# Variants of a minibinder against an Ochrophyta ubiquitin-like domain-containing protein

The target is a ubiquitin-like domain-containing protein from Ochrophyta.

Target sequence: MSADEKAPDTGNEPITIRVRDQTGEETFFKIKKTTKMSKVFGTYANRKGVQLSSLRFLLDGERIEPDQTPKMLELDDQDQIDCMLEQSGGW

Starting binder sequence: SPEREEREARVGGFDIRKASPAEVVRFVIENGNIRALFAYILYLRRQGVPRKRRKAIYQNAMIIIRANQ

Co-folded model of the target and the binder:
């Protein structure tokens, strides 16, 4: 039995985030607040069978950078991330 | 640079720095240019607006925009 069964109010508990594509389909990830988002997005692209470079990920309309973590982004449990096709020209 | 920031605050001749959220949403619907909303959210973050407020603005805007597609 691991120490992972602490009470949920410690701030170190995993959170679940939802990645929603343009069709409205959601994929759920349970991650620690220290997990780099690049790991999540790489797993997501692999599961969808697409190149990671073809996707962009937004938190509330703002691009998420690969080195950011849930802690840095101040993510709450059940927060939604929008996945969209990457557009040429930088947005 | 101030000149770059000014250009980034203007999307299709629309100055997001002086806009309300409702005006940004109207512009997006009328012009089909979601980038105005993204630029607006970035501007709010640079102005120090807390995430909770930016999230509420974004989510409400997206509800209205999607309803008008």
């Amino acid at each position: 039995m691991s120490a992972d069964e602490k009470a949920p109010d410690t701030g170190n508990e995993p959170i679940t985030i939802r990645v929603r594509d343009q069709t409205g389909e959601e994929t759920f990830f349970k991650i620690k607040k220290t997990t780099k988002m690049s790991k999540v997005f790489g797993t997501y692209a692999n599961r969808k069978g697409v190149q990671l470079s073809s996707l962009r990920f937004l938190l509330d309309g703002e691009r998420i950078e690969p080195d950011q973590t849930p802690k840095m982004l101040e993510l709450d449990d059940q927060d939604q991330i929008d996945c969209m096709l990457e557009q040429s020209g930088g947005w | 640079s101030p000149e770059r920031e000014e250009r980034e605050a203007r999307v299709g001749g629309f100055d997001i720095r002086k806009a309300s959220p409702a005006e940004v949403v109207r512009f997006v619907i009328e012009n089909g240019n979601i980038r105005a909303l993204f630029a607006y959210i970035l501007y709010l973050r640079r102005q120090g607006v807390p995430r909770k407020r930016r999230k509420a603005i974004y989510q409400n805007a997206m509800i209205i925009i999607r309803a008008n597609q």

All structures and changes in binding described here are computed predictions, and none has been checked by measurement.

Mutant 1. The starting binder is the first parent sequence, and the swaps are R35M, F38I, R45E and R54H. Binder R35 hydrogen-bonds to target Q87, F38 rests on target L58, G61 and M84, and R45 and R54 both form salt bridges with target E62. With the parent sequence as the baseline, the swaps sharply lower predicted affinity and are dropped. No reliable bound structure emerges. Target E62 loses both positive partners and would face a glutamate, a plausible cause, though the swaps are not tested separately.

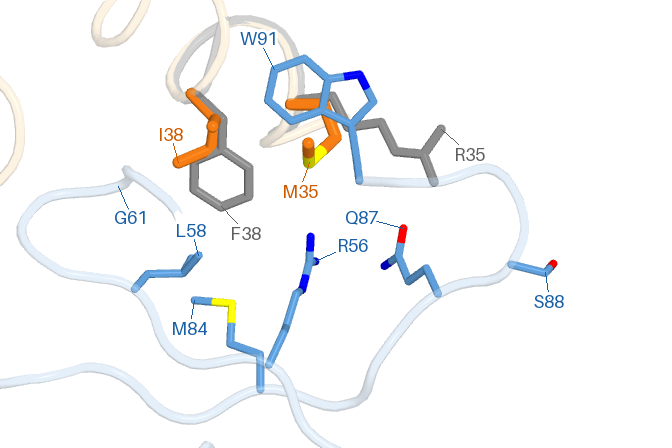
F38I and R35M overlaid on the parent pose near target R56, L58, M84 and Q87, with old side chains gray, new ones orange and target residues blue. The close-ups each come from a single predicted structure, whose polar contacts are dashed; only those that persist from model to model count as bonds in the text.

Mutant 2. R45Y replaces an arginine paired with target E62, and R66D replaces one lying near the like-charged target R20. The binder is predicted to underperform the parent sequence by a wide margin, so neither swap is kept. Its placement on the target is uncertain. Removing two arginines and adding an acid may suit this largely acidic site poorly, whatever repulsion is relieved at target R20.

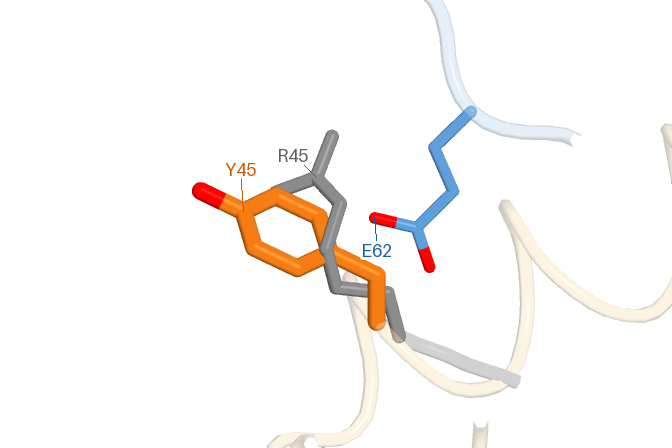
R45Y beside target E62.

Mutant 3. R35E and R45H change the binder residues that hydrogen-bond to target Q87 and pair with target E62, respectively. In this model, the swaps appear to leave the binder far better at binding the target, and it becomes the parent sequence. Binder E35 forms a salt bridge with target R56, while H45 lies against target E62 and hydrogen-bonds to it. The charge reversal probably suits a basic spot on the target while histidine keeps a polar contact, but neither swap can be credited alone.

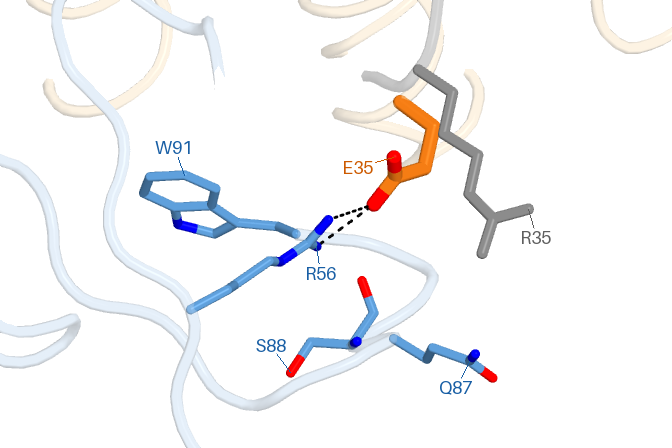
R35E with target R56, Q87, S88 and W91.

Mutant 4. The swaps are N33G, F38I, K55Q and R66E. Binder N33, in a loop, has no stable contact, and F38 covers target R56, L58, G61 and M84. Binder K55 touches target D60 and pairs with target D79, while R66 lies against target R20 and pairs with target D82. The result is a looser predicted binder than the parent sequence, which stays. Binder I38 reaches only target L58 and M84, Q55 hydrogen-bonds to target D60, and E66 has no lasting partner. The binder also shifts, losing the packing of H45 against target E62 and the hydrogen bond from Y58 to target D82. Reduced packing and lost salt bridges may both contribute.

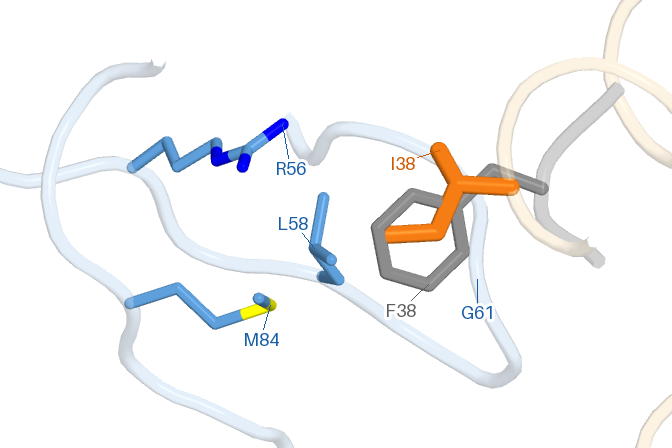
F38I with target R56, L58, G61 and M84.

Mutant 5. K55R changes the helix 4 lysine that touches target D60 and pairs with target D79. The swap keeps predicted affinity at about the baseline of the parent sequence and is not adopted. Arginine preserves both contacts and adds a salt bridge to target D60. Lysine apparently already supplies the charge that is useful here.

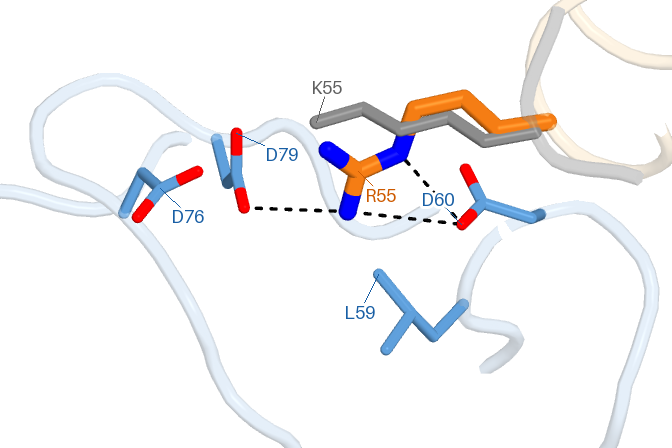
K55R with target L59, D60, D76 and D79.

Mutant 6. I34Y, E35N, R51E and R54A are made together. Binder I34 has no stable contact, E35 pairs with target R56, R51 grazes the target around D60 and E74, and R54 pairs with target E62. The mutant is predicted to fall far short of the parent sequence and is set aside. It has no dependable docked position. The swaps remove charged partners of target R56 and E62 and put an acid near other acids, any of which could be costly.

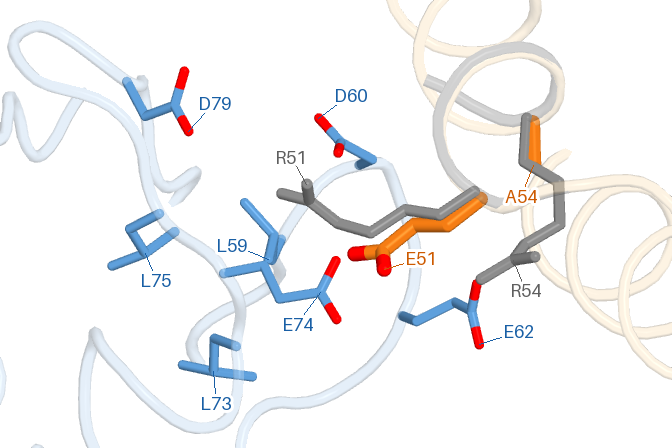
R51E and R54A overlaid on the parent pose near target D60, E62, E74 and D79.

Mutant 7. N33S changes a loop residue with no stable contact, and R66S removes the arginine that lies against target R20 and pairs with target D82. In this model, the binder appears worse at binding the target, and the parent sequence stands. Neither serine holds a contact. The lost salt bridge and packing are the likelier cause, suggesting that binder R66 is useful despite the positive charge beside it, although N33S may contribute.

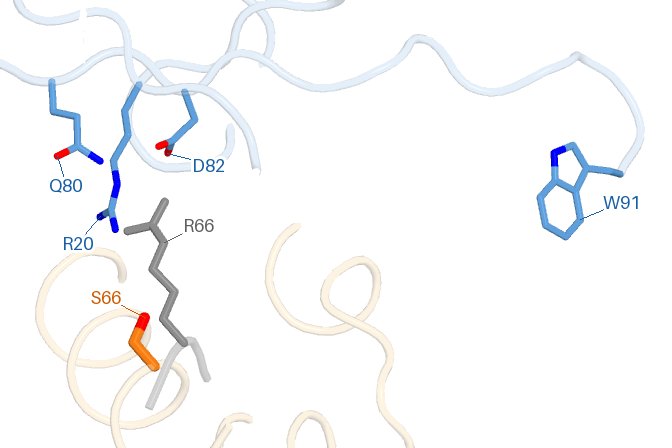
R66S with target R20, Q80, D82 and W91.

Mutant 8. The swaps are I41A, R51E, Q59N and R66Y. Binder I41 rests against target E62, R51 and Q59 both brush target D60, and R66 contacts target R20 and D82. The resulting binder is expected to be much looser than the parent sequence and is not carried forward. The complex cannot be modelled with confidence. A loss of positive charge facing the target's acids may be compounded by the smaller side chain at binder position 41.

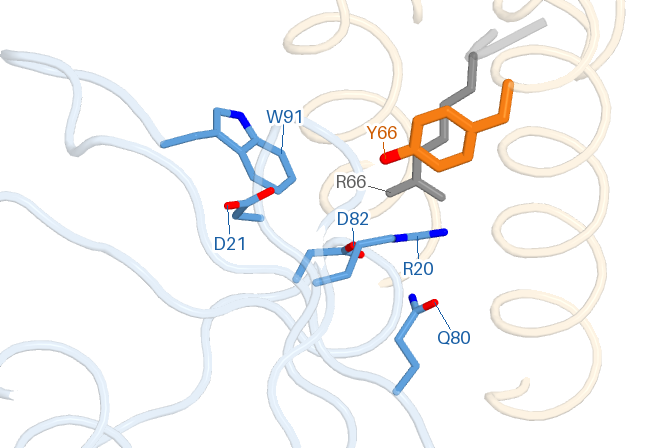
R66Y with target R20, D21, Q80, D82 and W91.

Mutant 9. This mutant combines F38E, R51P, K55I and M62R. Binder F38 covers the patch around target L58 and M84, R51 skims target D60 and E74, K55 pairs with target D79, and binder M62 has no stable contact. Relative to the parent sequence, the swaps greatly lower computed affinity and are discarded. No trustworthy binding geometry is found. Possible reasons include a charge on a nonpolar patch, a proline in helix 4 and a missing salt bridge.

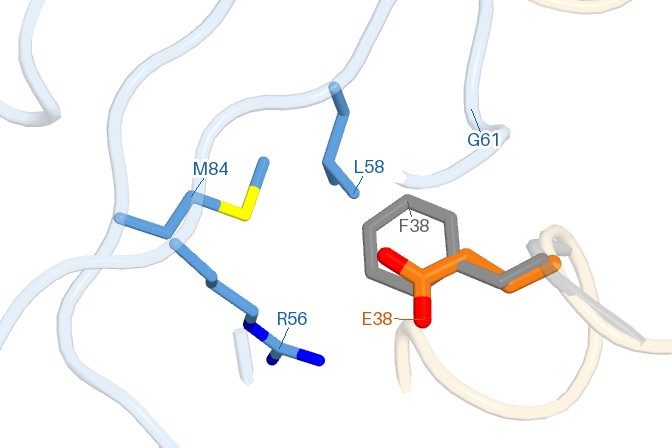
F38E overlaid on the parent pose near target R56, L58, G61 and M84.

Mutant 10. I41M replaces the helix 3 isoleucine that rests against target E62. The binder is predicted to outperform the parent sequence by a wide margin and takes its place. M41 packs against target G61, and binder R51 now settles against target L59. Methionine is unbranched and flexible, so it probably fits more closely over the backbone that glycine leaves exposed. As the only swap, it accounts for the gain.

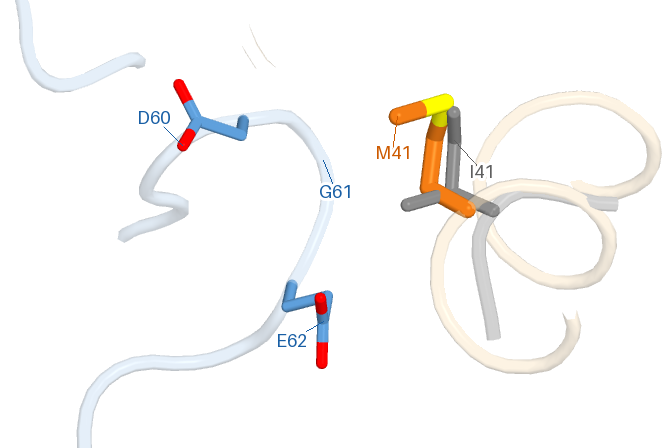
I41M with target D60, G61 and E62.

Mutant 11. R51F replaces a helix 4 arginine that now lies against target L59, forms salt bridges with target D60 and D79, and hydrogen-bonds to the backbone of target E74. In this model, the swap appears to leave the binder far worse at binding, so R51 stays. The bound arrangement is unresolved. A phenyl ring offers neither charge nor hydrogen-bond donors, which likely explains why its bulk is no substitute.

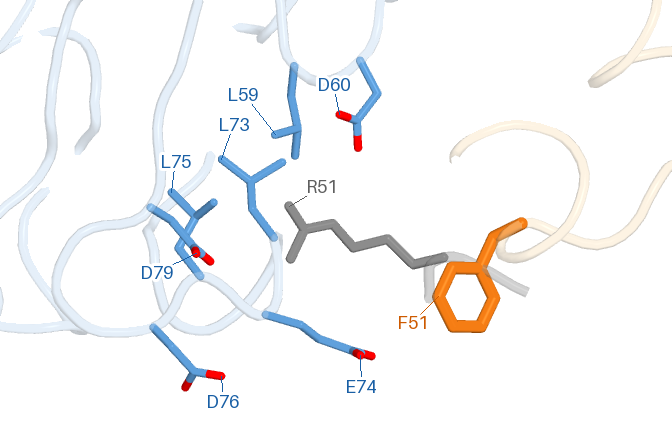
R51F with target L59, D60, E74 and D79.

Mutant 12. I63R changes a helix 4 residue with no stable target contact. The result is predicted to be about as tight a binder as the parent sequence, which is retained. Binder R63 also finds no partner, and F38 loses its contact with target R56 at no evident cost. Position 63 seems to lie outside the binder's working interface.

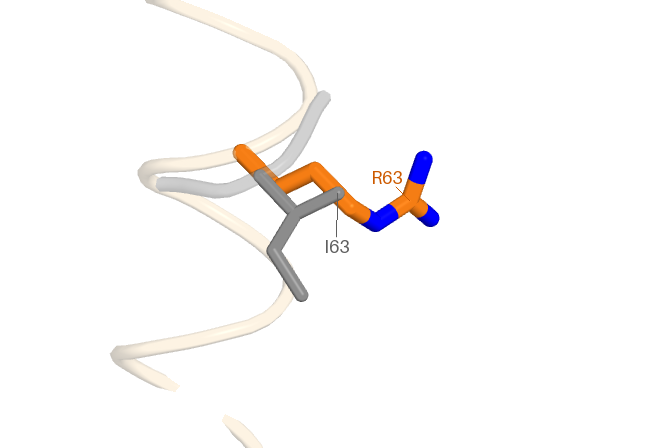
I63R, with no target residue near enough to draw.

Mutant 13. R51V puts a short, branched side chain in place of the arginine that engages target L59, D60, E74 and D79. With the parent sequence as the baseline, it steeply lowers predicted affinity and is dropped. Binder V51 makes no lasting contact, and K55 moves its salt bridge from target D79 to target D60. Valine presumably lacks both the reach and the polarity to link these target loops.

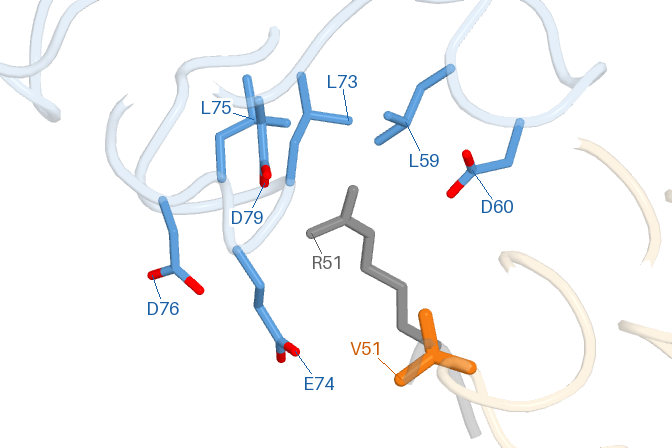
R51V with target L59, D60, E74 and D79.

Mutant 14. The swaps are E35D, F38Y, R54G and K55R. Binder E35 contacts target R56 and Q87, F38 covers the patch around target L58, R54 pairs with target E62, and K55 contacts target D60 and D79. The binder is predicted to underperform the parent sequence severely and is not kept. Its contacts cannot be assigned reliably. K55R alone is neutral in mutant 5, so suspicion falls more on glycine, which removes a salt bridge and may loosen helix 4, and on the tyrosine hydroxyl at a nonpolar patch.

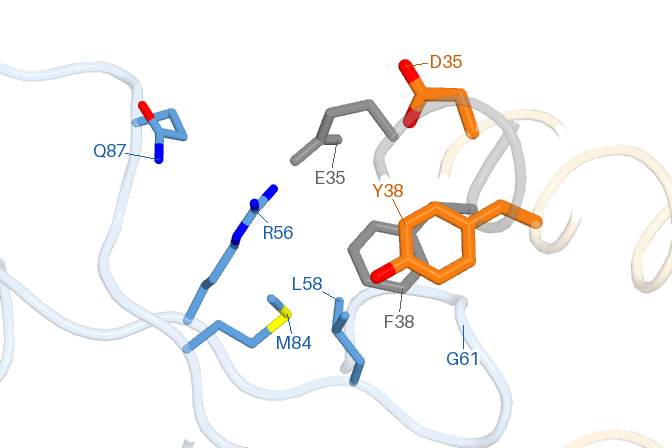
F38Y and E35D with target R56, L58, G61, M84 and Q87.

Mutant 15. I34L changes a loop residue without a stable contact, and E35D shortens the acid that pairs with target R56 and hydrogen-bonds to target Q87. In this model, the binder appears no better or worse at binding, and the parent sequence is unchanged. Binder L34 reaches target M84, whereas D35 holds no contact. The gain and loss may cancel, or both may be small.

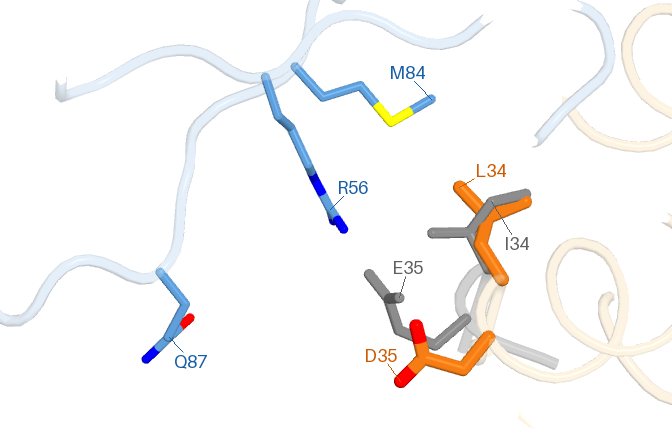
E35D and I34L with target R56, M84 and Q87.

Mutant 16. L42K, R51N, R54K and Y58K are combined. Binder L42 grazes target E62 and R54 pairs with it, R51 bridges target D60 and D79, and Y58 lies across target D60, G61 and D82, hydrogen-bonding to the last. The result is a far looser predicted binder than the parent sequence and is set aside. No convincing complex is obtained. The mutant is more positive overall, which suggests that charge cannot replace the particular contacts of residues such as binder R51 and Y58.

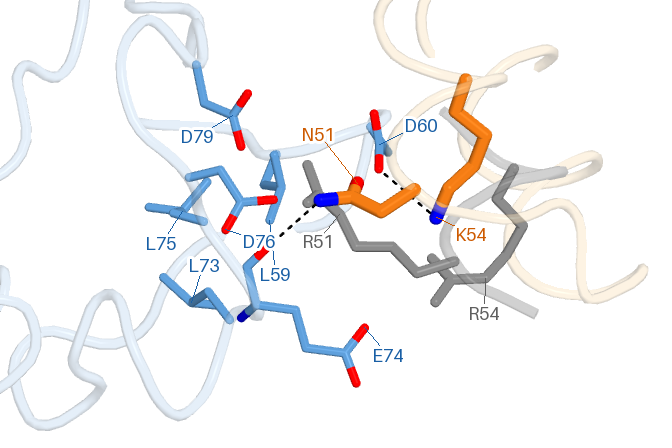
R51N and R54K with target L59, D60, E74 and D79.

Mutant 17. The swaps are I16V, L42K, A56S and I63S. Binder L42, in helix 3, only brushes target E62, and the other three residues have no stable contact. Against the parent sequence, the swaps raise predicted affinity, and all four are carried forward. Binder K42 packs against target E62, the other new residues remain without partners, and F38 loses contact with target R56. Lysine beside an acid is the most direct explanation, but no salt bridge is modelled for it and its effect is not isolated.

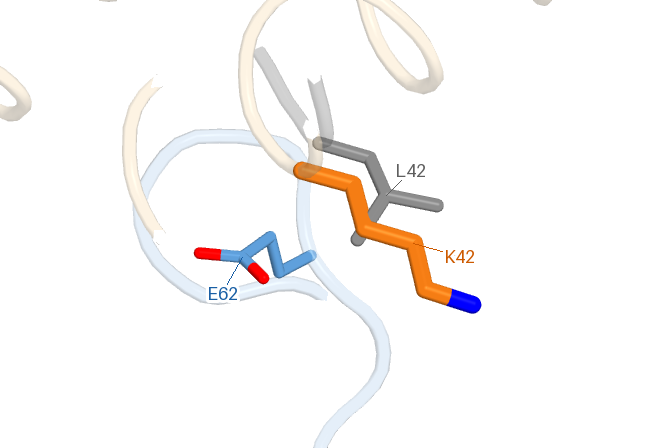
L42K beside target E62.

Mutant 18. I34S changes a loop residue that now rests on target W91, and M41Y replaces the methionine lying over target D60 and G61. The binder is predicted to perform far below the parent sequence, so neither swap is taken. Binder S34 still touches target W91, but Y41 only skims target D60 and E62. Binder K55 gains packing against target D60, while R51 loses its packing against target E74. The rigid ring probably fits poorly where methionine lies close, and serine may add to the cost by offering less nonpolar surface.

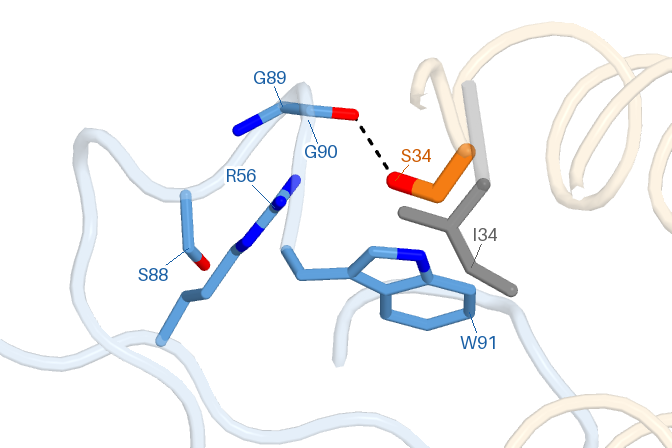
I34S with target R56, S88, G89, G90 and W91.

Mutant 19. The swaps are N33E, I34R, E35L and R51Q. Binder N33 grazes target G90, I34 rests on target W91, E35 pairs with target R56, and R51 engages target L59, D60, E74 and D79. In this model, they appear to leave the binder much worse at binding than the parent sequence, and none is kept. The binding position is left in doubt. Leucine and glutamine cannot form the salt bridges of the residues they replace, which is probably part of the reason.

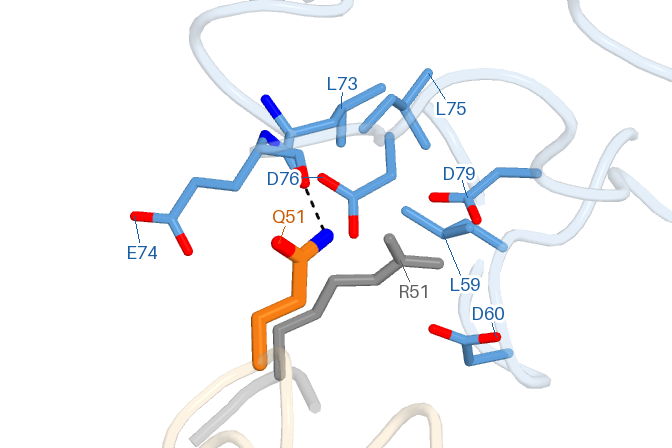
R51Q with target L59, D60, E74 and D79.

The best design overall is mutant 17, which carries I16V, R35E, I41M, L42K, R45H, A56S and I63S. It is predicted to bind far better than the starting binder, and its interface is modelled with confidence.

Final binder sequence: SPEREEREARVGGFDVRKASPAEVVRFVIENGNIEALFAYMKYLHRQGVPRKRRKSIYQNAMSIIRANQ

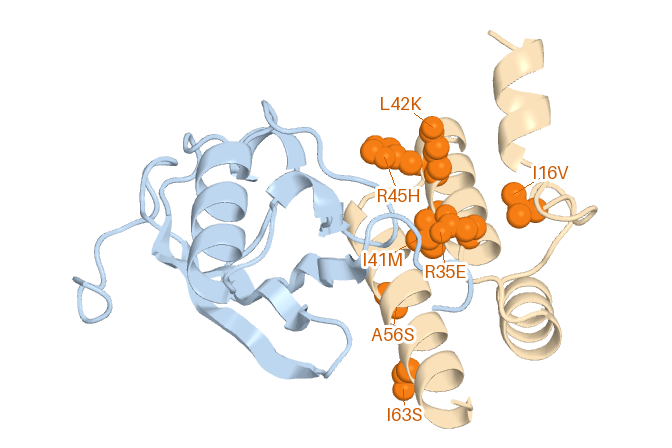
The whole final complex, with the target pale blue, the binder pale orange and side chains that differ from the start as orange spheres.

The predictions favor a binder whose helix 4 meets the target's acids with long, basic side chains. The clearest case is arginine at 51, which links target D60, D79 and the E74 backbone, and which neither phenylalanine nor valine can replace. Lysine or arginine at 55 serves target D79. Arginines at 54 and 66 pair with target E62 and D82, and tyrosine at 58 hydrogen-bonds to target D82, though support for these three comes only from combined swaps.

On binder helix 3, the predictions favor flexible methionine at 41 over target G61. With less direct support, they also favor phenylalanine at 38 on target L58 and M84, glutamate at 35 opposite target R56, and lysine at 42 and histidine at 45 beside target E62. Nonpolar binder I34 and M62 rest against target W91, while binder position 63 tolerates quite different side chains. The predictions argue against placing acids opposite the target's acidic loops, shrinking or charging binder F38, putting a bulky ring at binder position 41, and removing binder R66 merely because a target arginine lies nearby.